# Fitting an antibody to the charged face of a MoaD/ThiS protein

This site asks a binder to handle two kinds of chemistry at once. Its helices carry glutamates and arginines, which are costly to strip of water unless they find a polar partner. Between them lie nonpolar side chains and loops with exposed backbone. The target is a MoaD/ThiS family protein from Eubacteriales, and the binder is an antibody Fv.

Target sequence: MITVKYIGLYSDLAGITEEKLEIPAEGTTARQLAIELCERFGPEFEHVVFESNRSGWSCAMFINGRAASMKSPIQDGNVITITYQLEGGD

Starting Fv: VH: EVQLVQSGAEVKKPGASVKVSCEASGYFLTNLIINWVRQATGQGPEWMGWMELGSGDTGYAQKFQGRVTLTGDTSISTAYMELSSLRSEDTAVYYCARQWTNKARGIKYGFHLWGRGTLVTVSS VL: DIVMTQSPSILSASVGDRVTITCRASQTIGDNLAWYQQKPAEAPKLLIYKASYLKSGVPSRFSGSGSGTEFTLTISSLQPDDFGIYYCQQYDGDTNNFGQGTKVEIK

Structure prediction before any mutation:
């Protein structure tokens, strides 16, 4: 089981704030999870998660508090947060 | 990526049944709505029914009620369409298609992902 | 049962033409309408959902309008890749019926 949290607009477009999901025993990737969530929640959610043709993020995804790339592994027990991209802090 | 992989072409005699499979490849979540659509040569698509893979819930087009059975196996993410008492008029390409649905918001969208189709030929 | 009726059945046009296809529902379906394009020997491809929203990756020359019972698909400047058959589909309530199709062919 993983926990997925949706912040602000992402919660509005998903229709929920948080959920627990089963993932494969071998895990998944941040990209694969995002694809599955977009398939679940529809095109408005996808528009704010991915850039055109799923070429990059339009959101930020955090795995246990660390920013994720599309290739980042997701394992059982992880806490995933989907939120706005952050401006670079200097 | 995600895709729908259908079973191969079938040749059947009148009165037989056919069962077409549709594997939802690249998905690990099981709450999928799969629709079935057939299309005879030179004709428009004909919606047959839907099935939700996780729950087993179904809905059928009135024309096919009693002849079509939609089932699934969540352990292999596969939906099945069985059409019984086949006639020559049932010769068509049979498609499975995924419908976007946001259940939490109660919103449905179009069929965004289609299988490549399965030709079923019914001839004596 | 909701019946979807398209017009015209066949449309002859040239590259660059503005093409308009209509779809009428036998009862109100709100905006629960999709448009599809089909090429020979291929599955239908979703162009527009919720009557007017363009699926990602579909060229901006495609647009949809309408609600209730009358709907329109417009191609603002027909391209060679746009020849094919177009279908509307309702997905209001528990059914998902298609129109009979409109063939767009080269003049």
């Amino acid at each position: 089981m993983i926990t997925v949290k949706y912040i602000g607009l992402y919660s509005d477009l998903a229709g929920i704030t948080e959920e627990k999901l089963e993932i494969p025993a071998e895990g998944t990737t941040a990209r694969q999870l995002a694809i599955e969530l977009c398939e679940r929640f529809g095109p408005e959610f996808e528009h704010v998660v991915f850039e055109s043709n799923r070429s990059g993020w339009s959101c930020a995804m955090f795995i246990n508090g660390r920013a994720a790339s599309m290739k980042s592994p997701i394992q059982d027990g992880n806490v995933i947060t989907i939120t706005y991209q952050l401006e670079g802090g200097d | 990526e995600v895709q729908l992989v259908q079973s191969g072409a079938e040749v059947k005699k009148p009165g037989a049944s056919v069962k077409v499979s549709c594997e939802a490849s690249g998905y690990f979540l099981t709450n999928l709505i799969i629709n079935w659509v057939r299309q005879a040569t030179g004709q428009g698509p004909e919606w047959m029914g839907w099935m939700e893979l996780g729950s087993g819930d179904t809905g059928y087009a009135q024309k096919f009620q009693g002849r079509v059975t939609l089932t699934g196996d969540t352990s292999i993410s596969t939906a099945y369409m069985e059409l019984s008492s086949l006639r020559s008029e049932d010769t068509a390409v049979y498609y499975c298609a995924r419908q976007w649905t946001n259940k939490a918001r109660g919103i449905k969208y179009g069929f965004h992902l289609w299988g490549r189709g399965t030709l079923v030929t019914v001839s004596s | 049962d909701i019946v979807m009726t398209q017009s015209p059945s066949i449309l002859s046009a040239s590259v660059g033409d503005r093409v308009t296809i209509t779809c009428r529902a036998s009862q109100t379906i709100g905006d629960n309408l999709a448009w599809y394009q089909q090429k020979p020997a291929e599955a239908p491809k979703l162009l527009i959902y919720k009557a007017s929203y363009l699926k990602s990756g579909v060229p901006s020359r495609f647009s949809g309008s309408g609600s209730g019972t009358e709907f329109t698909l417009t191609i603002s400047s027909l391209q060679p890749d746009d020849f094919g058959i177009y279908y509307c589909q309702q997905y209001d309530g528990d059914t998902n019926n298609f129109g009979q199709g409109t063939k767009v062919e080269i003049k």

All structures and binding outcomes described here come from computational prediction, and none has been measured. Binder residues are marked HC or LC for the heavy or light chain and numbered sequentially along each. Unmarked residues belong to the target. Each variant is made from the parent, the best design so far, and compared with it.

At the start, CDR-H1 lies against the helix bearing Q32, E36 and E39. CDR-H3 covers the end of that helix and the turn into P43, then reaches across to L13, A14 and G15.

## 1. HC N102R and LC S56L

With HC N102R in CDR-H3 and LC S56L in CDR-L2, computed binding goes down. The arginine keeps the asparagine's hydrogen bonds to the backbone of L13, A14 and F41. The leucine rests on E46, H47, E51 and S52, whereas serine only grazes N53. Despite this and new salt bridges elsewhere, HC A104 leaves G15 and HC R105 loses packing against L13 and A14. The bulkier arginine may unsettle the loop tip, though neither substitution is tested alone. The parent stays.

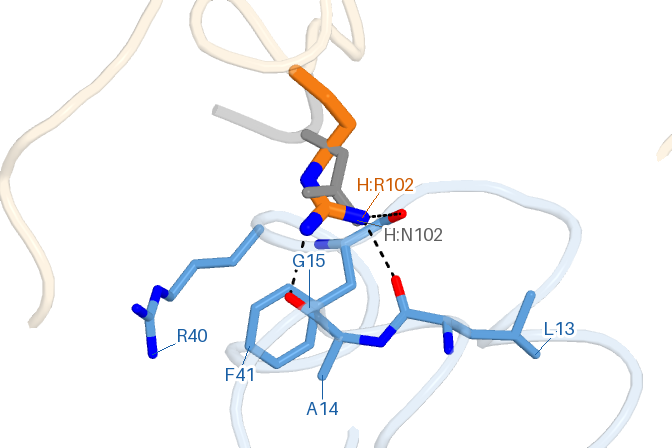
HC N102R beside target L13, A14, G15 and F41, with the old side chain gray, the new one orange and target residues blue. Only one of the repeated predictions is pictured each time, with dashes for its possible hydrogen bonds; some don't hold up in repeat predictions, and the text doesn't count them.

## 2. HC F28L and HC W100F

Pairing HC F28L with HC W100F is predicted to be very harmful. In CDR-H1, HC F28 lies against I23, P24, T28, Q32, L33 and E36, and leucine no longer reaches Q32 or L33. In CDR-H3, HC F100 still covers E39, G42 and P43 and adds C38, but HC R98 loses its hydrogen bond to the E39 backbone. Smaller side chains probably fill these surfaces less well, and neither is kept.

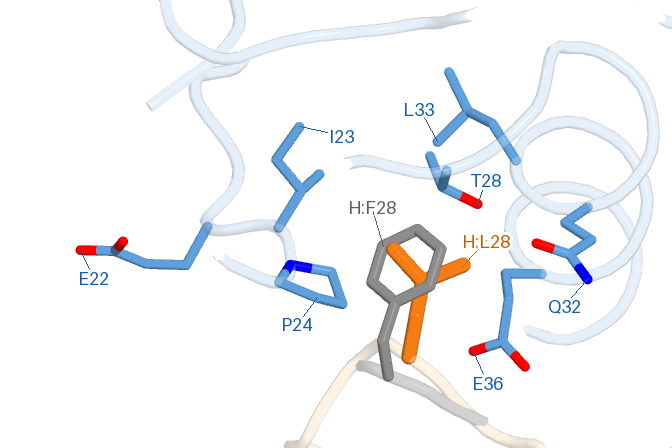
HC F28L among target I23, P24, T28, Q32, L33 and E36.

## 3. HC F28L and HC Y109H

Computed binding falls steeply when HC F28L comes with HC Y109H. This time leucine leaves the phenylalanine's patch for L21 and L37, while still touching E36. Its neighbours HC Y27 and HC L29 lose hydrogen bonds, and HC E1 loses its salt bridge to R54. In CDR-H3, histidine preserves the tyrosine's hydrogen bond to E44 but gives up G42. The substitution shared with variant 2 is the natural suspect, although it is not isolated. The parent stands.

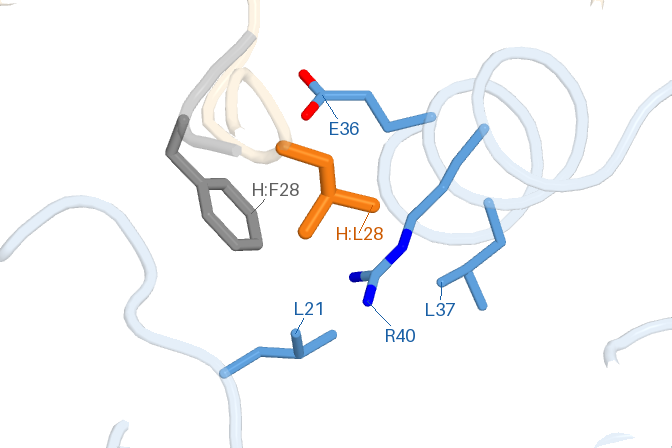
HC F28L near target L21, E36, L37 and R40, with the old binder laid onto the new pose.

## 4. HC G26T, HC L29Y and HC H112T

Together, HC G26T, HC L29Y and HC H112T send computed binding far down and are dropped. The variant cannot be placed reliably, so only the parent's contacts offer clues. HC G26 bonds to Q32 through its backbone, HC L29 fits against L21, E36 and R40, and HC H112 hydrogen-bonds to E39. Larger residues could crowd CDR-H1, or threonine could fall short of E39.

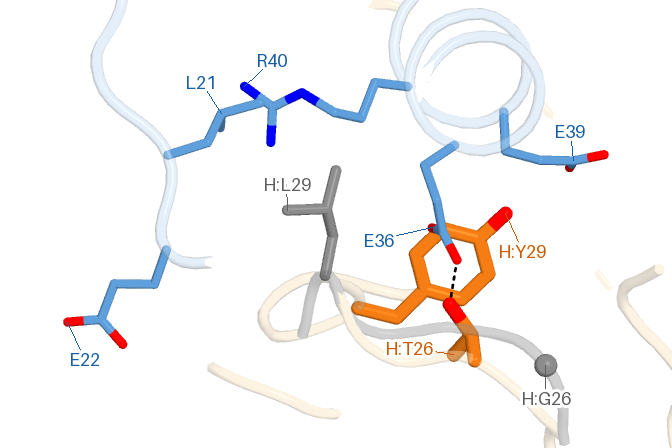
HC L29Y and HC G26T with target L21, E22, E36, E39 and R40.

## 5. HC A104N and LC G30D

HC A104N with LC G30D is predicted to be helpful, and both enter the parent. At the CDR-H3 tip, alanine only touches G15. Asparagine keeps that contact, reaches I16 and hydrogen-bonds to the A14 backbone, a natural use of an amide against an exposed loop. LC position 30, in CDR-L1, has no persistent target contact before or after, so the heavy-chain substitution is the likelier contributor, though that is unproven.

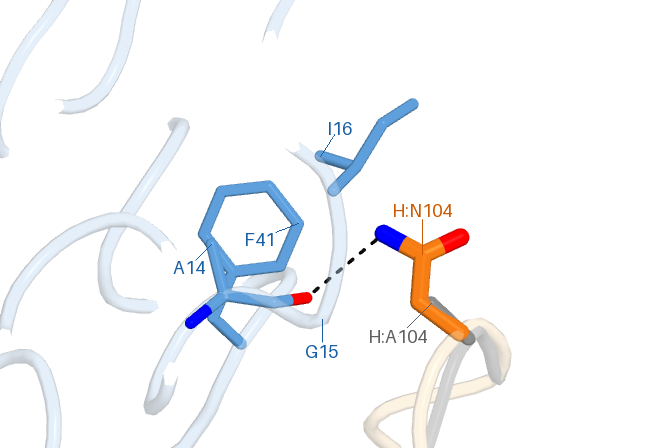
HC A104N beside target A14, G15, I16 and F41.

## 6. HC Y27N, HC F28N and HC Y109R

Computed binding drops sharply with HC Y27N, HC F28N and HC Y109R, leaving the parent in place. No dependable bound arrangement emerges. The substitutions remove rings that cover E36 and E39, the patch around I23 and L33, and the turn at P43, respectively. Polar replacements probably cannot supply that broad packing, but their separate effects are unknown.

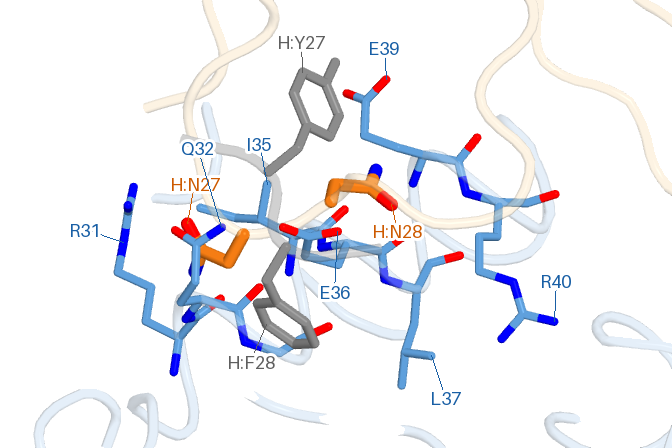
HC F28N and HC Y27N near target Q32, L33, E36 and E39, with the variant laid onto the parent's pose.

## 7. HC Y109M

On its own, HC Y109M is predicted to be harmful and is not kept. Tyrosine spans G42, P43 and E44 and hydrogen-bonds to E44. Methionine holds only P43, and HC N102 also loses its bond to the F41 backbone. The turn seems to suit a flat ring with a polar edge better than a flexible nonpolar chain.

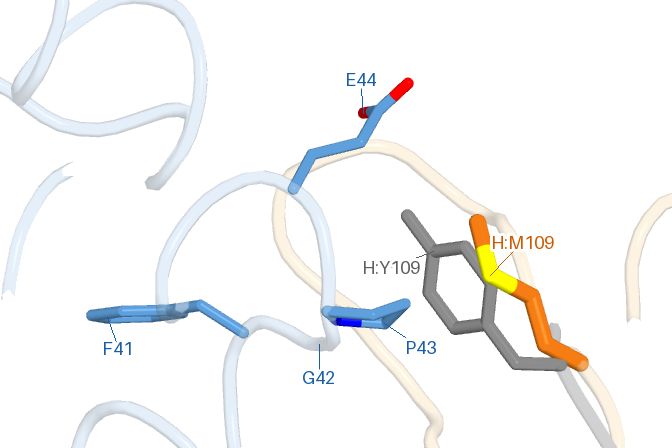
HC Y109M against target F41, G42, P43 and E44.

## 8. HC R105H

The single substitution HC R105H lowers computed binding, so arginine stays. Its long side chain lies along L13, A14 and G15. Histidine finds a hydrogen bond to the D12 backbone but retains packing only with G15, and HC N104 slips off I16. The new bond apparently does not repay the lost coverage.

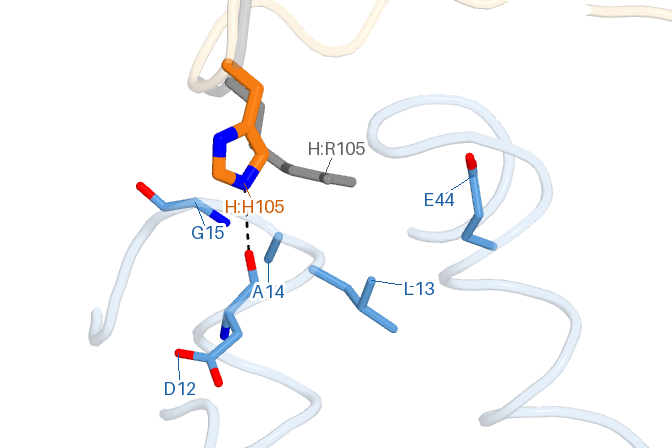
HC R105H with target D12, L13, A14, G15 and E44.

## 9. HC R98K

Computed binding goes up with HC R98K, which joins the parent. At the base of CDR-H3, both side chains touch E39 and hydrogen-bond to its backbone, but lysine adds a salt bridge to its carboxylate. HC W100 gains a bond to the C38 backbone, while HC N104 loses I16. Arginine can also form this salt bridge, as it does in variant 1, so the advantage may lie in how the compact amine fits the helix end.

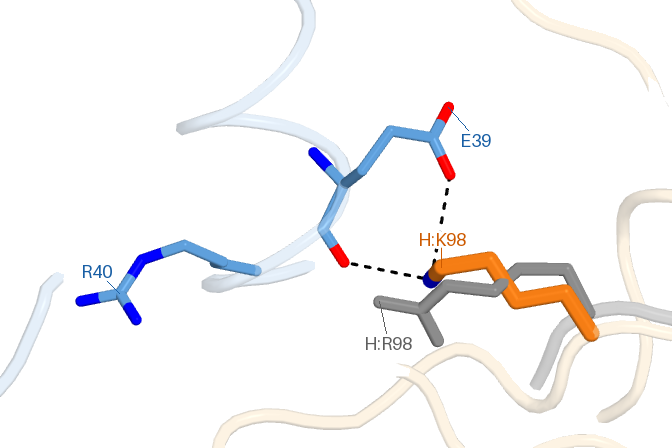
HC R98K beside target E39 and R40.

## 10. HC D57K, HC K98R and HC N104P

HC D57K, HC K98R and HC N104P leave computed binding about level, and the parent is retained. HC position 57, in CDR-H2, has no stable contact with either charge. The restored arginine keeps all of lysine's interactions with E39. Proline gives up the asparagine's bond to A14 but nestles against G15, I16 and F41, and HC R105 gains a bond to the L13 backbone. Packing may stand in for hydrogen bonding here, or opposing effects may cancel.

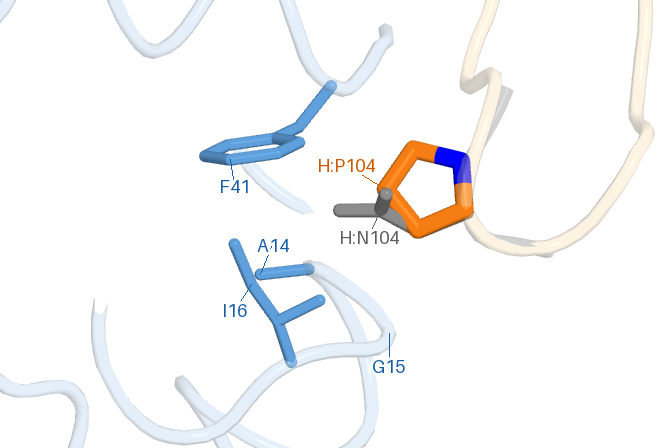
HC N104P against target A14, G15, I16 and F41.

## 11. HC W100F, HC H112F and LC Y49G

The combination of HC W100F, HC H112F and LC Y49G is predicted to be strongly harmful and is discarded. Phenylalanine has no side-chain hydrogen-bond donor: HC F100 loses the bond to the C38 backbone along with contact to E46, and HC F112 loses the bond to E39. Glycine removes the framework tyrosine's contact with P43. HC K98 also loses its salt bridge. LC Y53 picks up E44, apparently too little to offset the losses around the helix end.

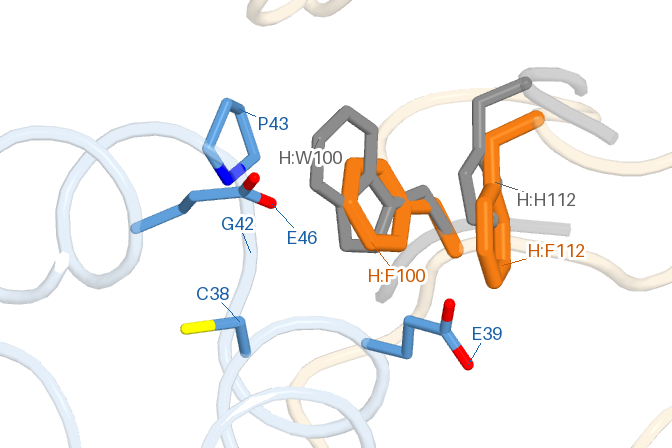
HC W100F and HC H112F around target C38, E39, G42, P43 and E46.

## 12. HC G26N, HC N31E and LC Y49M

With HC G26N, HC N31E and LC Y49M, computed binding rises, and all three are carried forward. In CDR-H1, HC N31 only brushes R40, whereas the longer, negatively charged glutamate forms a salt bridge with it. HC N26 keeps the backbone bond to Q32, and LC M49 still touches P43, now joined by LC Y53. HC Y27 loses its bond to E39, and HC V2 leaves I35. The new charge pair is the most plausible explanation, but it is not tested separately.

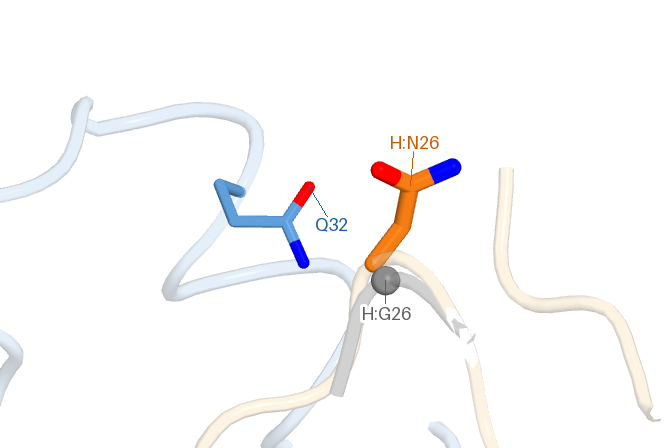
HC G26N beside target Q32.

## 13. HC Y27F, HC E31D and HC K98N

HC Y27F, HC E31D and HC K98N bring a large fall in computed binding, and the parent stays. The modelled placement is too uncertain to read contacts from. Judging from the parent, aspartate may be too short for R40, and neutral asparagine cannot replace lysine's salt bridge to E39. Phenylalanine looks the mildest change, since the tyrosine now only packs against E36 and E39.

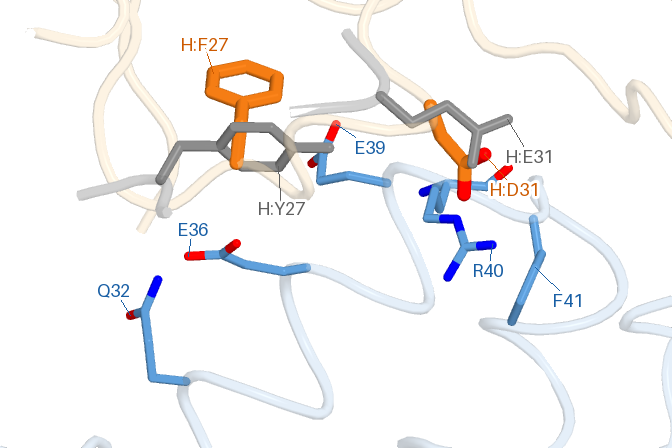
HC Y27F and HC E31D near target E36, E39 and R40, with the variant laid onto the parent's pose.

## 14. HC Y27L

HC Y27L is predicted to be harmless but brings no clear gain, so tyrosine remains. Leucine covers E36 and E39 as the ring does, suggesting that nonpolar bulk is enough here. Contacts from HC E1 to R54, HC V2 to E39 and HC L29 to L21 disappear at little apparent cost.

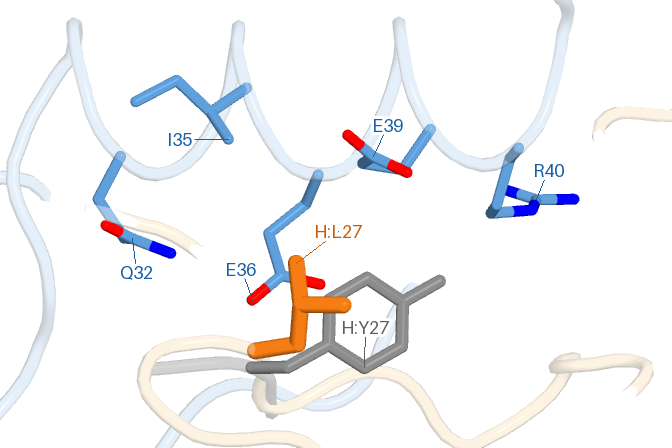
HC Y27L along target Q32, I35, E36, E39 and R40.

## 15. HC K98N, HC W100N and HC N104Q

Computed binding goes far down with HC K98N, HC W100N and HC N104Q, and none is kept. HC N98 scarcely reaches E39, losing both salt bridge and hydrogen bond. HC N100 bonds to the E39 backbone instead of C38 but lacks tryptophan's coverage of E39, G42, P43 and E46. HC Q104 touches G15 without bonding to A14. New bonds from HC R105 and LC Y53 to the target backbone do not compensate, probably because so much of the helix end is uncovered.

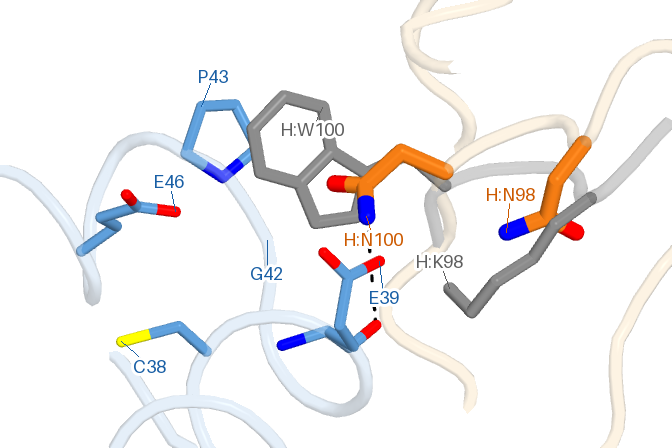
HC W100N and HC K98N around target C38, E39, G42, P43 and E46.

## What this target wants from a binder

The best design is variant 12, whose predicted binding is far better than the starting Fv's. It carries HC G26N, HC N31E, HC R98K, HC A104N, LC G30D and LC Y49M.

Final Fv: VH: EVQLVQSGAEVKKPGASVKVSCEASNYFLTELIINWVRQATGQGPEWMGWMELGSGDTGYAQKFQGRVTLTGDTSISTAYMELSSLRSEDTAVYYCAKQWTNKNRGIKYGFHLWGRGTLVTVSS VL: DIVMTQSPSILSASVGDRVTITCRASQTIDDNLAWYQQKPAEAPKLLIMKASYLKSGVPSRFSGSGSGTEFTLTISSLQPDDFGIYYCQQYDGDTNNFGQGTKVEIK

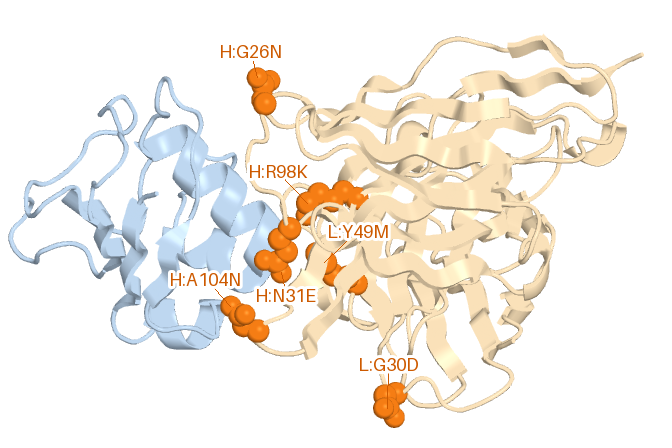
The final complex, with the target pale blue, the binder pale orange and side chains that differ from the start as orange spheres.

The predictions favor aromatic packing flanked by well-placed charges. HC F28 fills the patch around I23, P24 and L33, HC W100 covers the helix end, and HC Y109 spans the P43 turn while bonding to E44. Beside them, HC K98 and HC H112 engage E39, and HC E31 pairs with R40. Along the target's L13 to G15 stretch, the favored design offers asparagines at HC 102 and HC 104 for backbone hydrogen bonds and a long arginine at HC 105 for coverage.

Single substitutions support the choices at HC 98, HC 105 and HC 109, while the others are inferred from combinations. There appears to be room for leucine at HC 27, methionine at LC 49 and perhaps proline at HC 104. The predictions argue against shrinking the rings at HC 28 and HC 100, removing hydrogen-bond donors around E39 and E44, or shortening the charged side chains, even when new contacts appear elsewhere.